# Editing a nanobody against a Sporosarcina hemerythrin domain protein

The starting design is a 113-residue nanobody (VHH) that sits against a helical face of its target, a hemerythrin domain-containing protein from Sporosarcina. All structures and outcomes here are computed predictions, not measurements.

Target sequence: MKSTYDDELPAIDVLKNEHNFLSKLMGSWHTAVLGFRSNRYSPAEGREVWQSLRRQIMEFIGPFRNHTEKEEEFLYPLLVKNAETERDLFAIKKVKEEHARILAGIEFLLQYSYEDINNMTLVELKAIAKDAGKLFDLMTAHFNKEETLLFPKVLNTLRSPEQQQLFNDVYTSII

Starting design: QVQLQESGGGLVQPGGSLRLSCAASGTTAKLNFMGWYRQAPGKERELVASISYLGTIDYAESVEGRFTISRDNVKNTLYLQMNSLKPEDTAMYYCRDLLSKSWGQGTQVTVSS

Backbone model:
């Protein structure tokens, strides 16, 4: 007897699990950003924290890019095909634009080399940490928009074969 | 390299206003991460305001509410609007491209009665 969810785990559960994984990867860098905001660090501590943050951002960008590529290749085209309203189409467009904006922000932060960070003052480190904080907020809001506005549409508007195909596509490309 | 040229400094009475401009030119003249610094006599340069790639703005506590940083990426120009000026704001003001680490030559702001 099939369990209720084993062979038919919704594509949503795969994508939500990827959001959880990505959120865990960026959890520790949020703590670092809060430390800069509250002036917690000496200059030497700030540089060390930023070097650790830079490495964590480097670990995040690959999985995030792969996740967003799956959404853009497999999820969004099906949502567009089955969209019921102009509001649905607008929401899909906005979240897709957020992918490009977030990736550009991450790539901008990664332009600072190890040596660049070691030559920064605490005030300069704090200034770029504010961008990392804004990017964290944008990513968090982005995941929430997808989970509240787009993912329910998978169940509500896609036909059963489309739901199964989406699951197969996102499952075989797990980050 | 980025070349930066400040203008708009001068002598002004307390409570007055000035608008500084920083024109950027050169092969990498993009205003992705820019700052205004100032240096009063006998003091080290300090960051006054910055604007980042995502548009995140930071001000020194001493100028918050009085100064406004902005940029125009079409004109490749950074601005600092300085209102309610105080004698303590007297300094040489510099713009800086924080990616290339380039400095401008500076423009003097003097606030005195």
């Amino acid at each position: 007897m099939k369990s209720t969810y084993d062979d038919e785990l919704p594509a949503i559960d795969v994508l939500k699990n990827e959001h959880n994984f990505l959120s865990k990867l960026m959890g520790s860098w949020h703590t670092a950003v809060l430390g800069f905001r509250s002036n917690r660090y000496s200059p030497a501590e700030g540089r060390e924290v930023w070097q650790s943050l830079r490495r964590q951002i480097m670990e995040f960008i690959g999985p995030f890019r792969n996740h967003t590529e799956k959404e853009e290749e497999f999820l969004y085209p099906l949502l567009v095909k089955n969209a019921e309203t102009e509001r649905d189409l607008f929401a899909i467009k906005k979240v897709k634009e957020e992918h490009a904006r977030i990736l550009a922000g991450i790539e901008f932060l990664l332009q600072y080399s190890y040596e660049d960070i070691n030559n920064m003052t605490l005030v300069e480190l704090k200034a770029i940490a504010k961008d990392a904080g804004k990017l964290f907020d944008l990513m968090t809001a982005h995941f929430n928009k997808e989970e509240t506005l787009l993912f329910p549409k998978v169940l509500n508007t896609l036909r059963s074969p489309e739901q199964q195909q989406l699951f197969n596509d996102v499952y075989t490309s797990i980050i | 390299q980025v070349q930066l040229q400040e203008s708009g400094g001068g002598l002004v009475q307390p409570g007055g206003s000035l608008r500084l401009s920083c024109a950027a030119s050169g092969t990498t003249a993009k205003l992705n991460f820019m700052g205004w610094y100032r240096q009063a006599p006998g003091k080290e340069r300090e960051l006054v305001a910055s604007i980042s790639y995502l548009g995140t703005i930071d001000y020194a506590e001493s100028v918050e509410g009085r100064f406004t940083i902005s940029r125009d990426n079409v004109k490749n120009t950074l601005y600092l609007q300085m209102n309610s000026l105080k004698p303590e704001d007297t300094a040489m003001y510099y713009c800086r491209d924080l990616l290339s680490k380039s400095w401008g030559q500076g423009t003097q702001v003097t606030v005195s009665s």

Residues are numbered sequentially along each chain, not by an antibody scheme.

The binder's N32 and F33 (CDR1), Y53 (CDR2) and L99 (CDR3) gather around target F108. Elsewhere in CDR2, S52 and T56 hydrogen-bond to target D131, L54 lies against D131, K134 and L135, and D58 forms a salt bridge with K130. From the framework, Y37 hydrogen-bonds to target E124 and L47 rests on V123. The binder's K101, in CDR3, pairs with target D116.

Each trial is compared with its parent sequence, the best design up to that point.

## Trial 1: T56D and L98K

Q: Is the binder predicted to have better affinity with T56D and L98K than the parent sequence has?

A: No, far poorer predicted affinity, so both edits are dropped. In the parent, T56 in CDR2 rests on target K130 and hydrogen-bonds to D131, while L98 in CDR3 only grazes Y112 and E124. The variant has no reliable modelled pose. An aspartate beside target D131 could be repelled, but the two edits' effects cannot be separated.

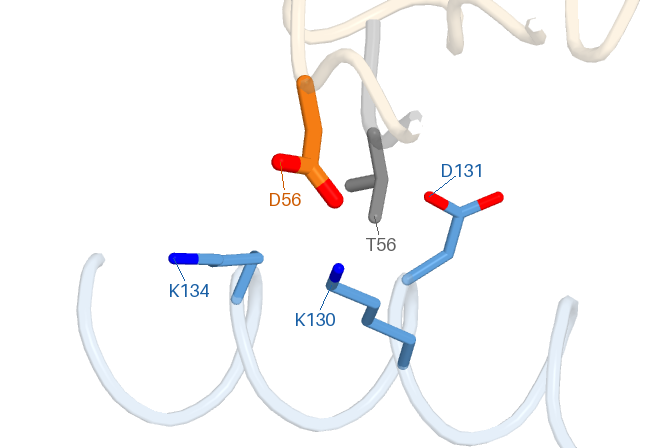
T56D near target K130, D131 and K134, with the old side chain gray, the new one orange and target residues blue. Here and below, any dashes link polar atoms that lie close in one sampled model; the discussion ignores those that don't recur across predictions.

## Trial 2: N32G

Q: Does N32G bring about stronger predicted binding than that of the parent sequence?

A: Yes, much stronger binding is predicted, and N32G is carried forward. The CDR1 asparagine lies against target F108, whereas glycine hardly reaches it. The binder's L98 gains contact with target Y112 and M120, while F33 loses Y112. Removing a polar side chain from beside an aromatic ring may let the neighbouring loops settle better.

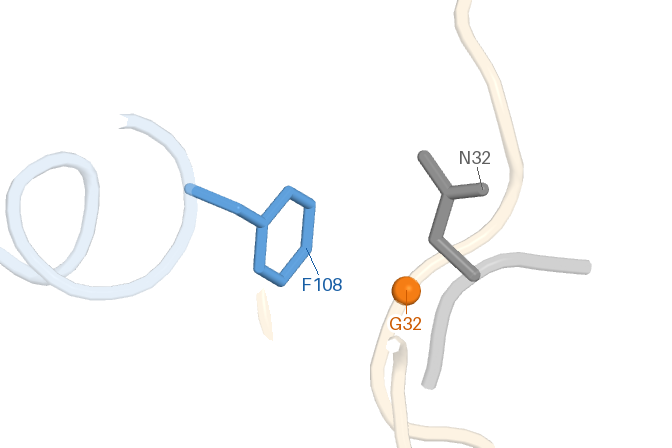
N32G beside target F108.

## Trial 3: F33Y and D58F

Q: Is the variant with F33Y and D58F predicted to be a stronger or weaker binder than the parent sequence?

A: Stronger, in the prediction, and both edits are kept. In CDR1, F33 touches target A127 and I128; tyrosine hydrogen-bonds to the A127 backbone and touches I128 and D131. In CDR2, F58 gives up the aspartate's salt bridge to target K130 but spreads across V123, K126, A127 and K130.

Lysine stems are hydrocarbon, so this charged-looking patch can plausibly suit a ring. The binder's Y53 and L54 lose backbone hydrogen bonds to target D131, while Y37 and L47 settle against E124. The gain belongs to the pair of edits.

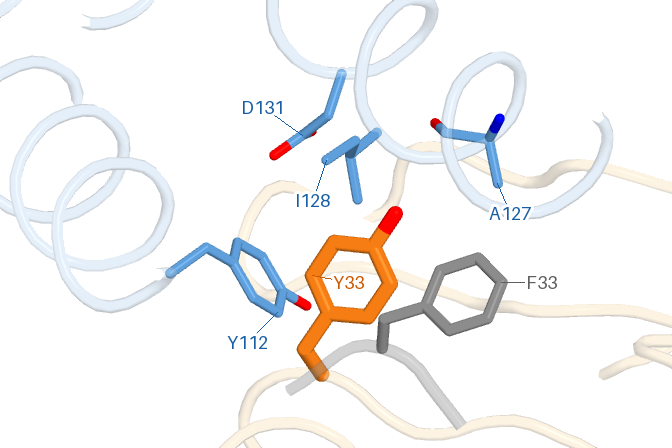
F33Y with target Y112, A127, I128 and D131.

## Trial 4: Y53I and F58A

Q: Do Y53I and F58A give better modelled affinity than the parent sequence has?

A: No, modelled affinity is far poorer, and neither edit stays. The parent's Y53 lies on target A104 and F108, and F58 covers the patch from V123 to K130. No dependable pose emerges for the variant. Losing both CDR2 rings probably removes too much contact surface, though each one's share is unknown.

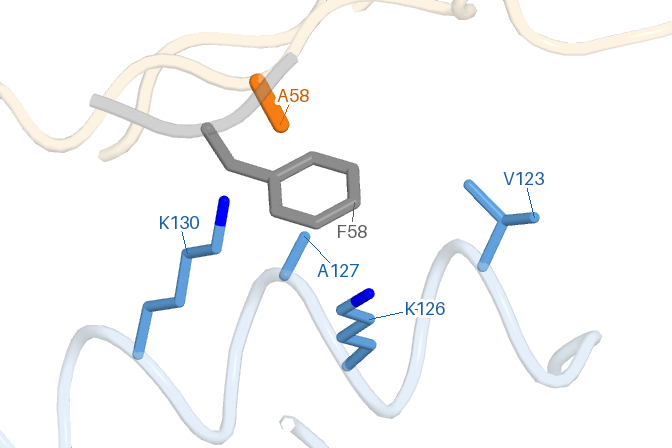
F58A with target V123, K126, A127 and K130.

## Trial 5: K101T

Q: Is K101T expected to bring about stronger binding than the parent sequence shows?

A: No, predicted binding weakens, so the lysine stays. The binder's K101 forms a salt bridge from CDR3 to target D116, while threonine makes no lasting contact. The short, neutral side chain probably lacks the reach and charge to engage this edge of the site.

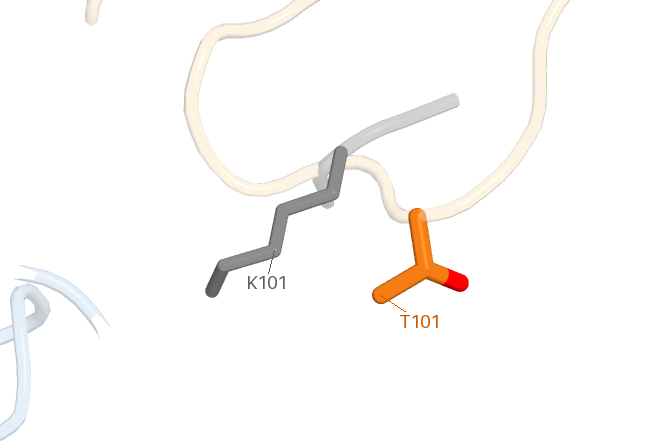
K101T, with the old binder laid onto the new pose and no target residue close enough to be drawn.

## Trial 6: L99F

Q: Is the L99F variant a stronger or weaker binder than the parent sequence, as modelled?

A: Weaker as modelled, and the edit is discarded. Leucine and phenylalanine at this CDR3 position both touch target F108 and Q111, so the contacts do not explain the loss. The larger ring may simply fit less comfortably.

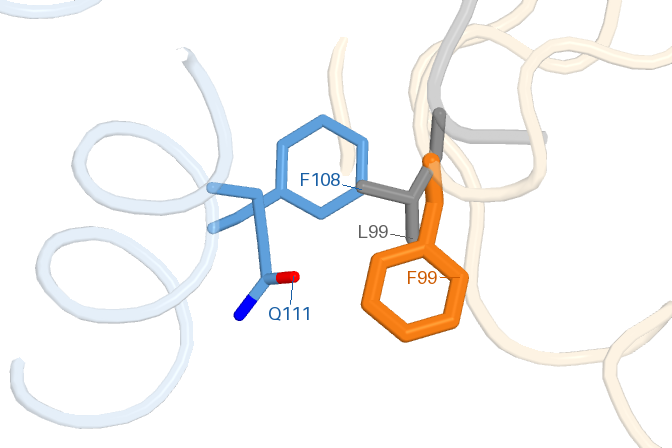
L99F against target F108 and Q111.

## Trial 7: T56V and L99V

Q: Do T56V and L99V give this binder better predicted affinity than the parent sequence has?

A: Yes, better predicted affinity, and both join the parent sequence. V56 resembles threonine in shape but lacks its hydroxyl, so it loses the hydrogen bond to target D131 while touching K130, D131 and now K134. V99 keeps the leucine's contacts with target F108 and Q111.

Elsewhere, the binder's K101 trades its D116 salt bridge for a hydrogen bond to the target's Y112 backbone, L98 gains contact with Y112, and Y33 leaves I128. Compact nonpolar side chains may suit both positions, but neither edit is tested alone.

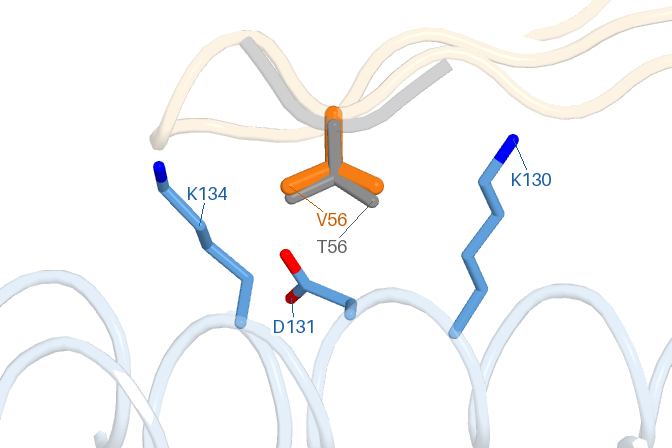
T56V with target K130, D131 and K134.

## Trial 8: S52P

Q: Does S52P produce stronger computed binding than that of the parent sequence?

A: No, computed binding weakens sharply, and the serine remains. S52 in CDR2 nestles against target D131 and hydrogen-bonds to it. With proline, the binder's placement becomes uncertain. Proline cannot donate that bond and also restricts the backbone, so either lost chemistry or a distorted loop could be responsible.

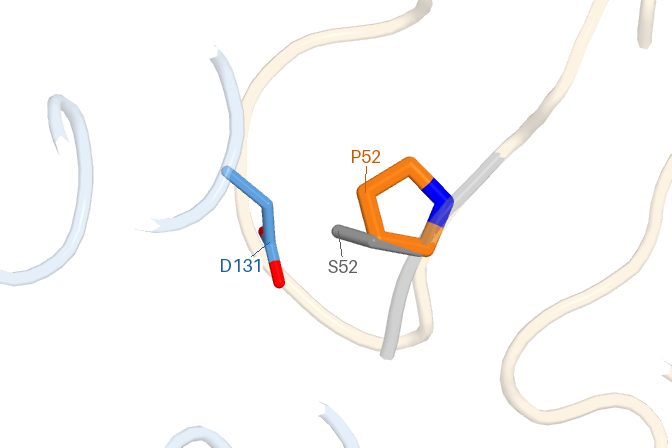
S52P near target D131, with the variant laid onto the earlier design's pose.

## Trial 9: L98D

Q: Is the L98D variant predicted to bind more strongly or more weakly than the parent sequence?

A: Neither; it is predicted to be about on par, and the parent sequence is unchanged. Like leucine, aspartate touches target Y112, and it adds a hydrogen bond there. The binder's K101 switches from the Y112 backbone back to D116, and Y33 regains target I128. The new bond may only offset the cost of drawing a charge away from water.

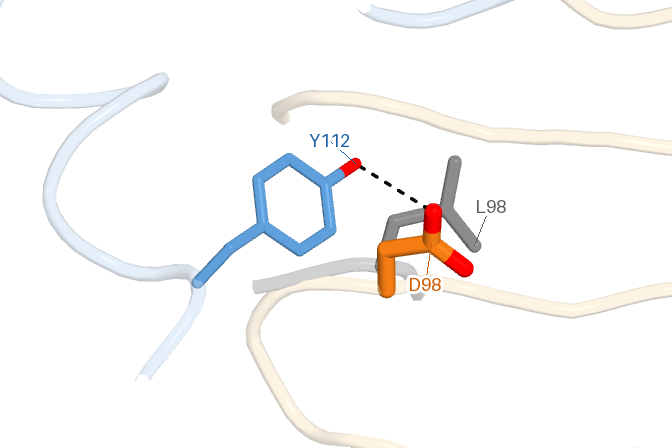
L98D beside target Y112.

## Trial 10: Y53R and I57V

Q: Is affinity expected to be better with Y53R and I57V than with the parent sequence?

A: No, expected affinity is far poorer, and both are set aside. In the parent's CDR2, Y53 covers target A104, G105 and F108, and I57 hydrogen-bonds through its backbone to K130. The variant cannot be placed with confidence. Valine could in principle keep a backbone bond, so a charged arginine on that nonpolar patch is the likelier cause, though unproven.

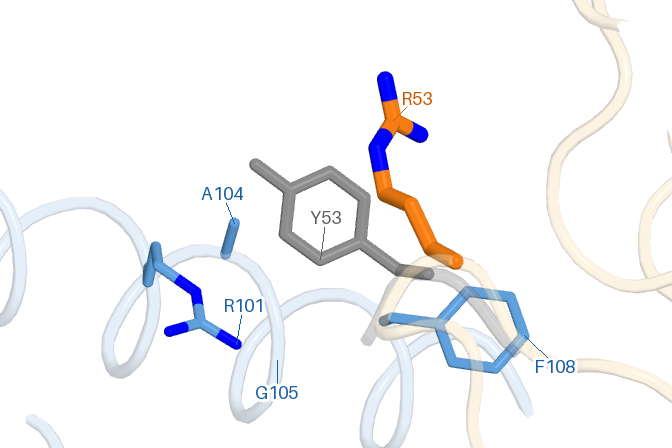
Y53R with target R101, A104, G105 and F108.

## Trial 11: Y53H and K101G

Q: Do Y53H and K101G bring about stronger modelled binding than that of the parent sequence?

A: No, modelled binding is much weaker, so neither is kept. H53 retains the tyrosine's contacts with target A104, G105 and F108 and adds a hydrogen bond to the G105 backbone. G101 loses the lysine's bond to the target's Y112 backbone and finds no stable partner.

The binder's L54 also loses its backbone bond to target R101 and its contact with G105. The smaller, more polar ring may support CDR2 less well, but the missing lysine could contribute too.

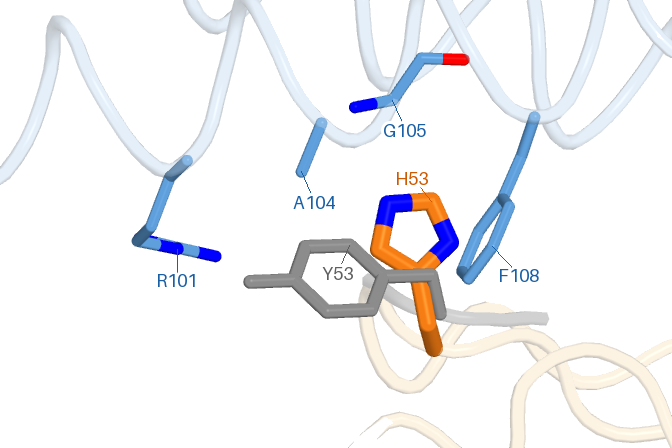
Y53H with target R101, A104, G105 and F108.

## Trial 12: Y33F and R96K

Q: With Y33F and R96K, is the binder computed to be stronger or weaker than the parent sequence?

A: Neither, with computed binding about level, so the parent stands. Y33 by now touches target L109, Y112 and D131, whereas F33 touches I128. In CDR3, R96 forms a salt bridge with target E124 that lysine does not sustain, while the binder's K101 returns to D116. Unless the effects cancel, neither the tyrosine hydroxyl nor the E124 bridge seems essential.

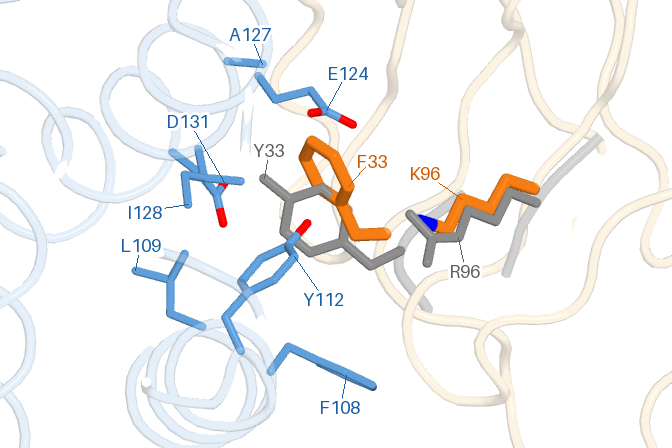
Y33F and R96K with target residues including L109, Y112, E124, I128 and D131.

## Trial 13: F58W and L98R

Q: Do F58W and L98R improve predicted affinity over the parent sequence?

A: No, predicted affinity falls steeply, and both are dropped. The parent's F58 spans target V123, K126, A127 and K130, and L98 rests on Y112. The variant yields no trustworthy pose. Tryptophan may be too bulky, or a long, positive side chain may be unwelcome at binder position 98, as Trial 1 could also suggest.

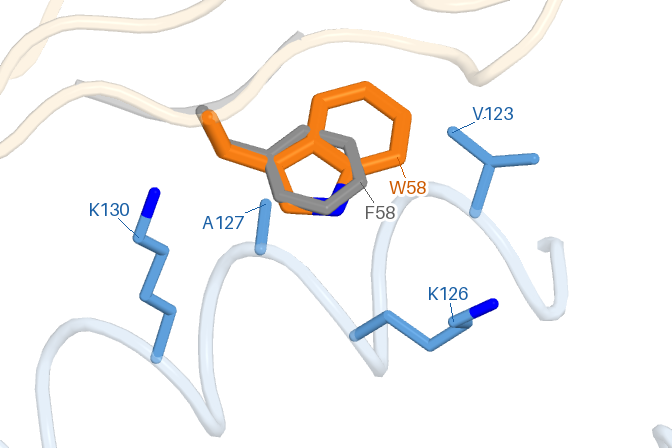
F58W near target V123, K126, A127 and K130, with the variant laid onto the earlier design's pose.

## Trial 14: G32A and L98F

Q: Do G32A and L98F lead to stronger predicted binding than that of the parent sequence?

A: No; predicted binding roughly matches the parent, which is retained. A32 makes real contact with target F108, which glycine only brushes, and F98 touches Y112 as leucine does. The binder's Y33 loses target D131, and V99 loses Q111. Contact with F108 from position 32 thus seems acceptable, hinting that the original asparagine's drawback is its size or polarity.

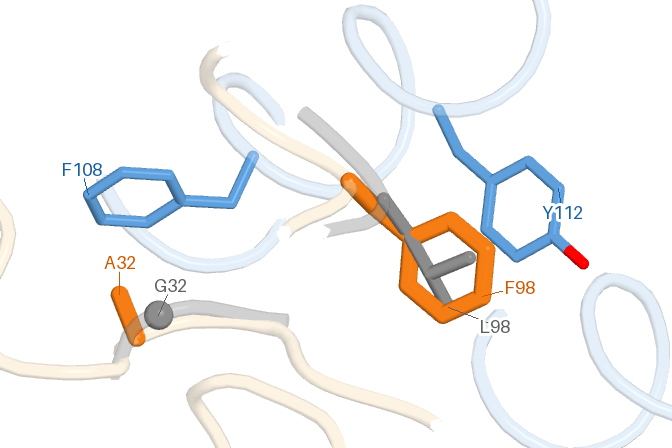
L98F and G32A with target F108 and Y112.

## Trial 15: F58M

Q: Is the F58M variant expected to be a stronger or weaker binder than the parent sequence?

A: Far weaker, by prediction, so phenylalanine stays. F58 lies across target V123, K126, A127 and K130, and with methionine no convincing pose is found. This lone edit suggests that being hydrophobic is not enough here, and that a flat, rigid ring of this size fits the patch.

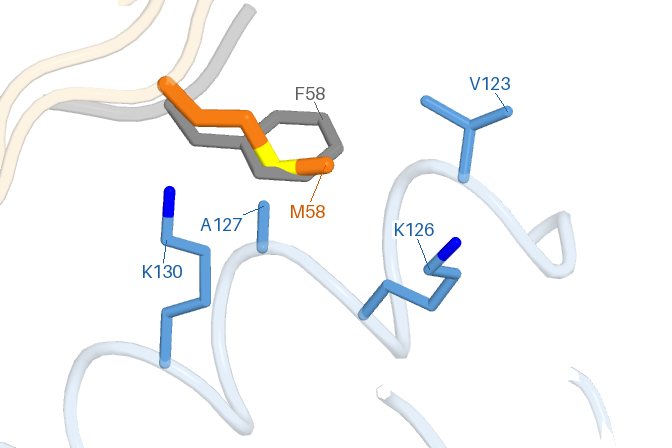
F58M with target V123, K126, A127 and K130.

## The final design

The best design overall comes from Trial 7 and carries N32G, F33Y, T56V, D58F and L99V. It is predicted to bind far more strongly than the starting design, with a confidently modelled interface.

Final sequence: QVQLQESGGGLVQPGGSLRLSCAASGTTAKLGYMGWYRQAPGKERELVASISYLGVIFYAESVEGRFTISRDNVKNTLYLQMNSLKPEDTAMYYCRDLVSKSWGQGTQVTVSS

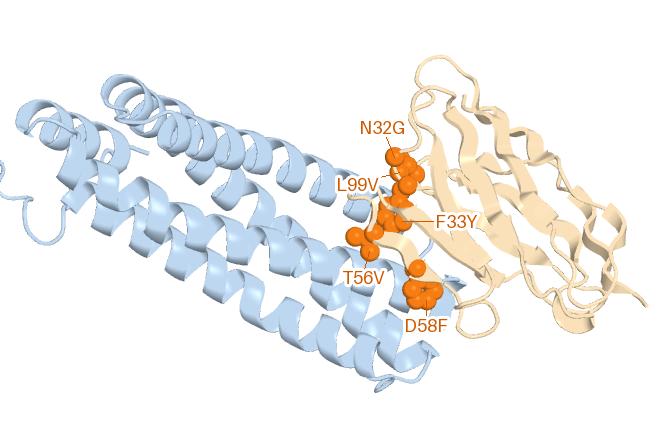
The whole final complex, with the target pale blue, the binder pale orange and side chains that differ from the start as orange spheres.

## What this target wants from a binder

The predictions favor an interface carried by CDR2. They favor phenylalanine at binder position 58 over target V123, K126, A127 and K130, and serine at 52 bonding to D131. Tyrosine at 53 appears to suit target A104, G105 and F108, although it is only ever replaced alongside another edit.

Around this core, they favor a tiny residue at binder position 32, an aromatic at 33, valines at 56 and 99 as a pair, and lysine at 101 reaching target D116 or the Y112 backbone. Position 98 accepts leucine, aspartate or, alongside G32A, phenylalanine.

They disfavor proline at 52, methionine at 58, phenylalanine at 99 and threonine at 101. On the weaker evidence of paired edits, they also argue against aspartate at 56, alanine or tryptophan at 58, isoleucine, arginine or histidine at 53, glycine at 101, and a positive charge at 98. Overall, the predictions favor well-fitted nonpolar contact over simply adding hydrogen bonds or charges.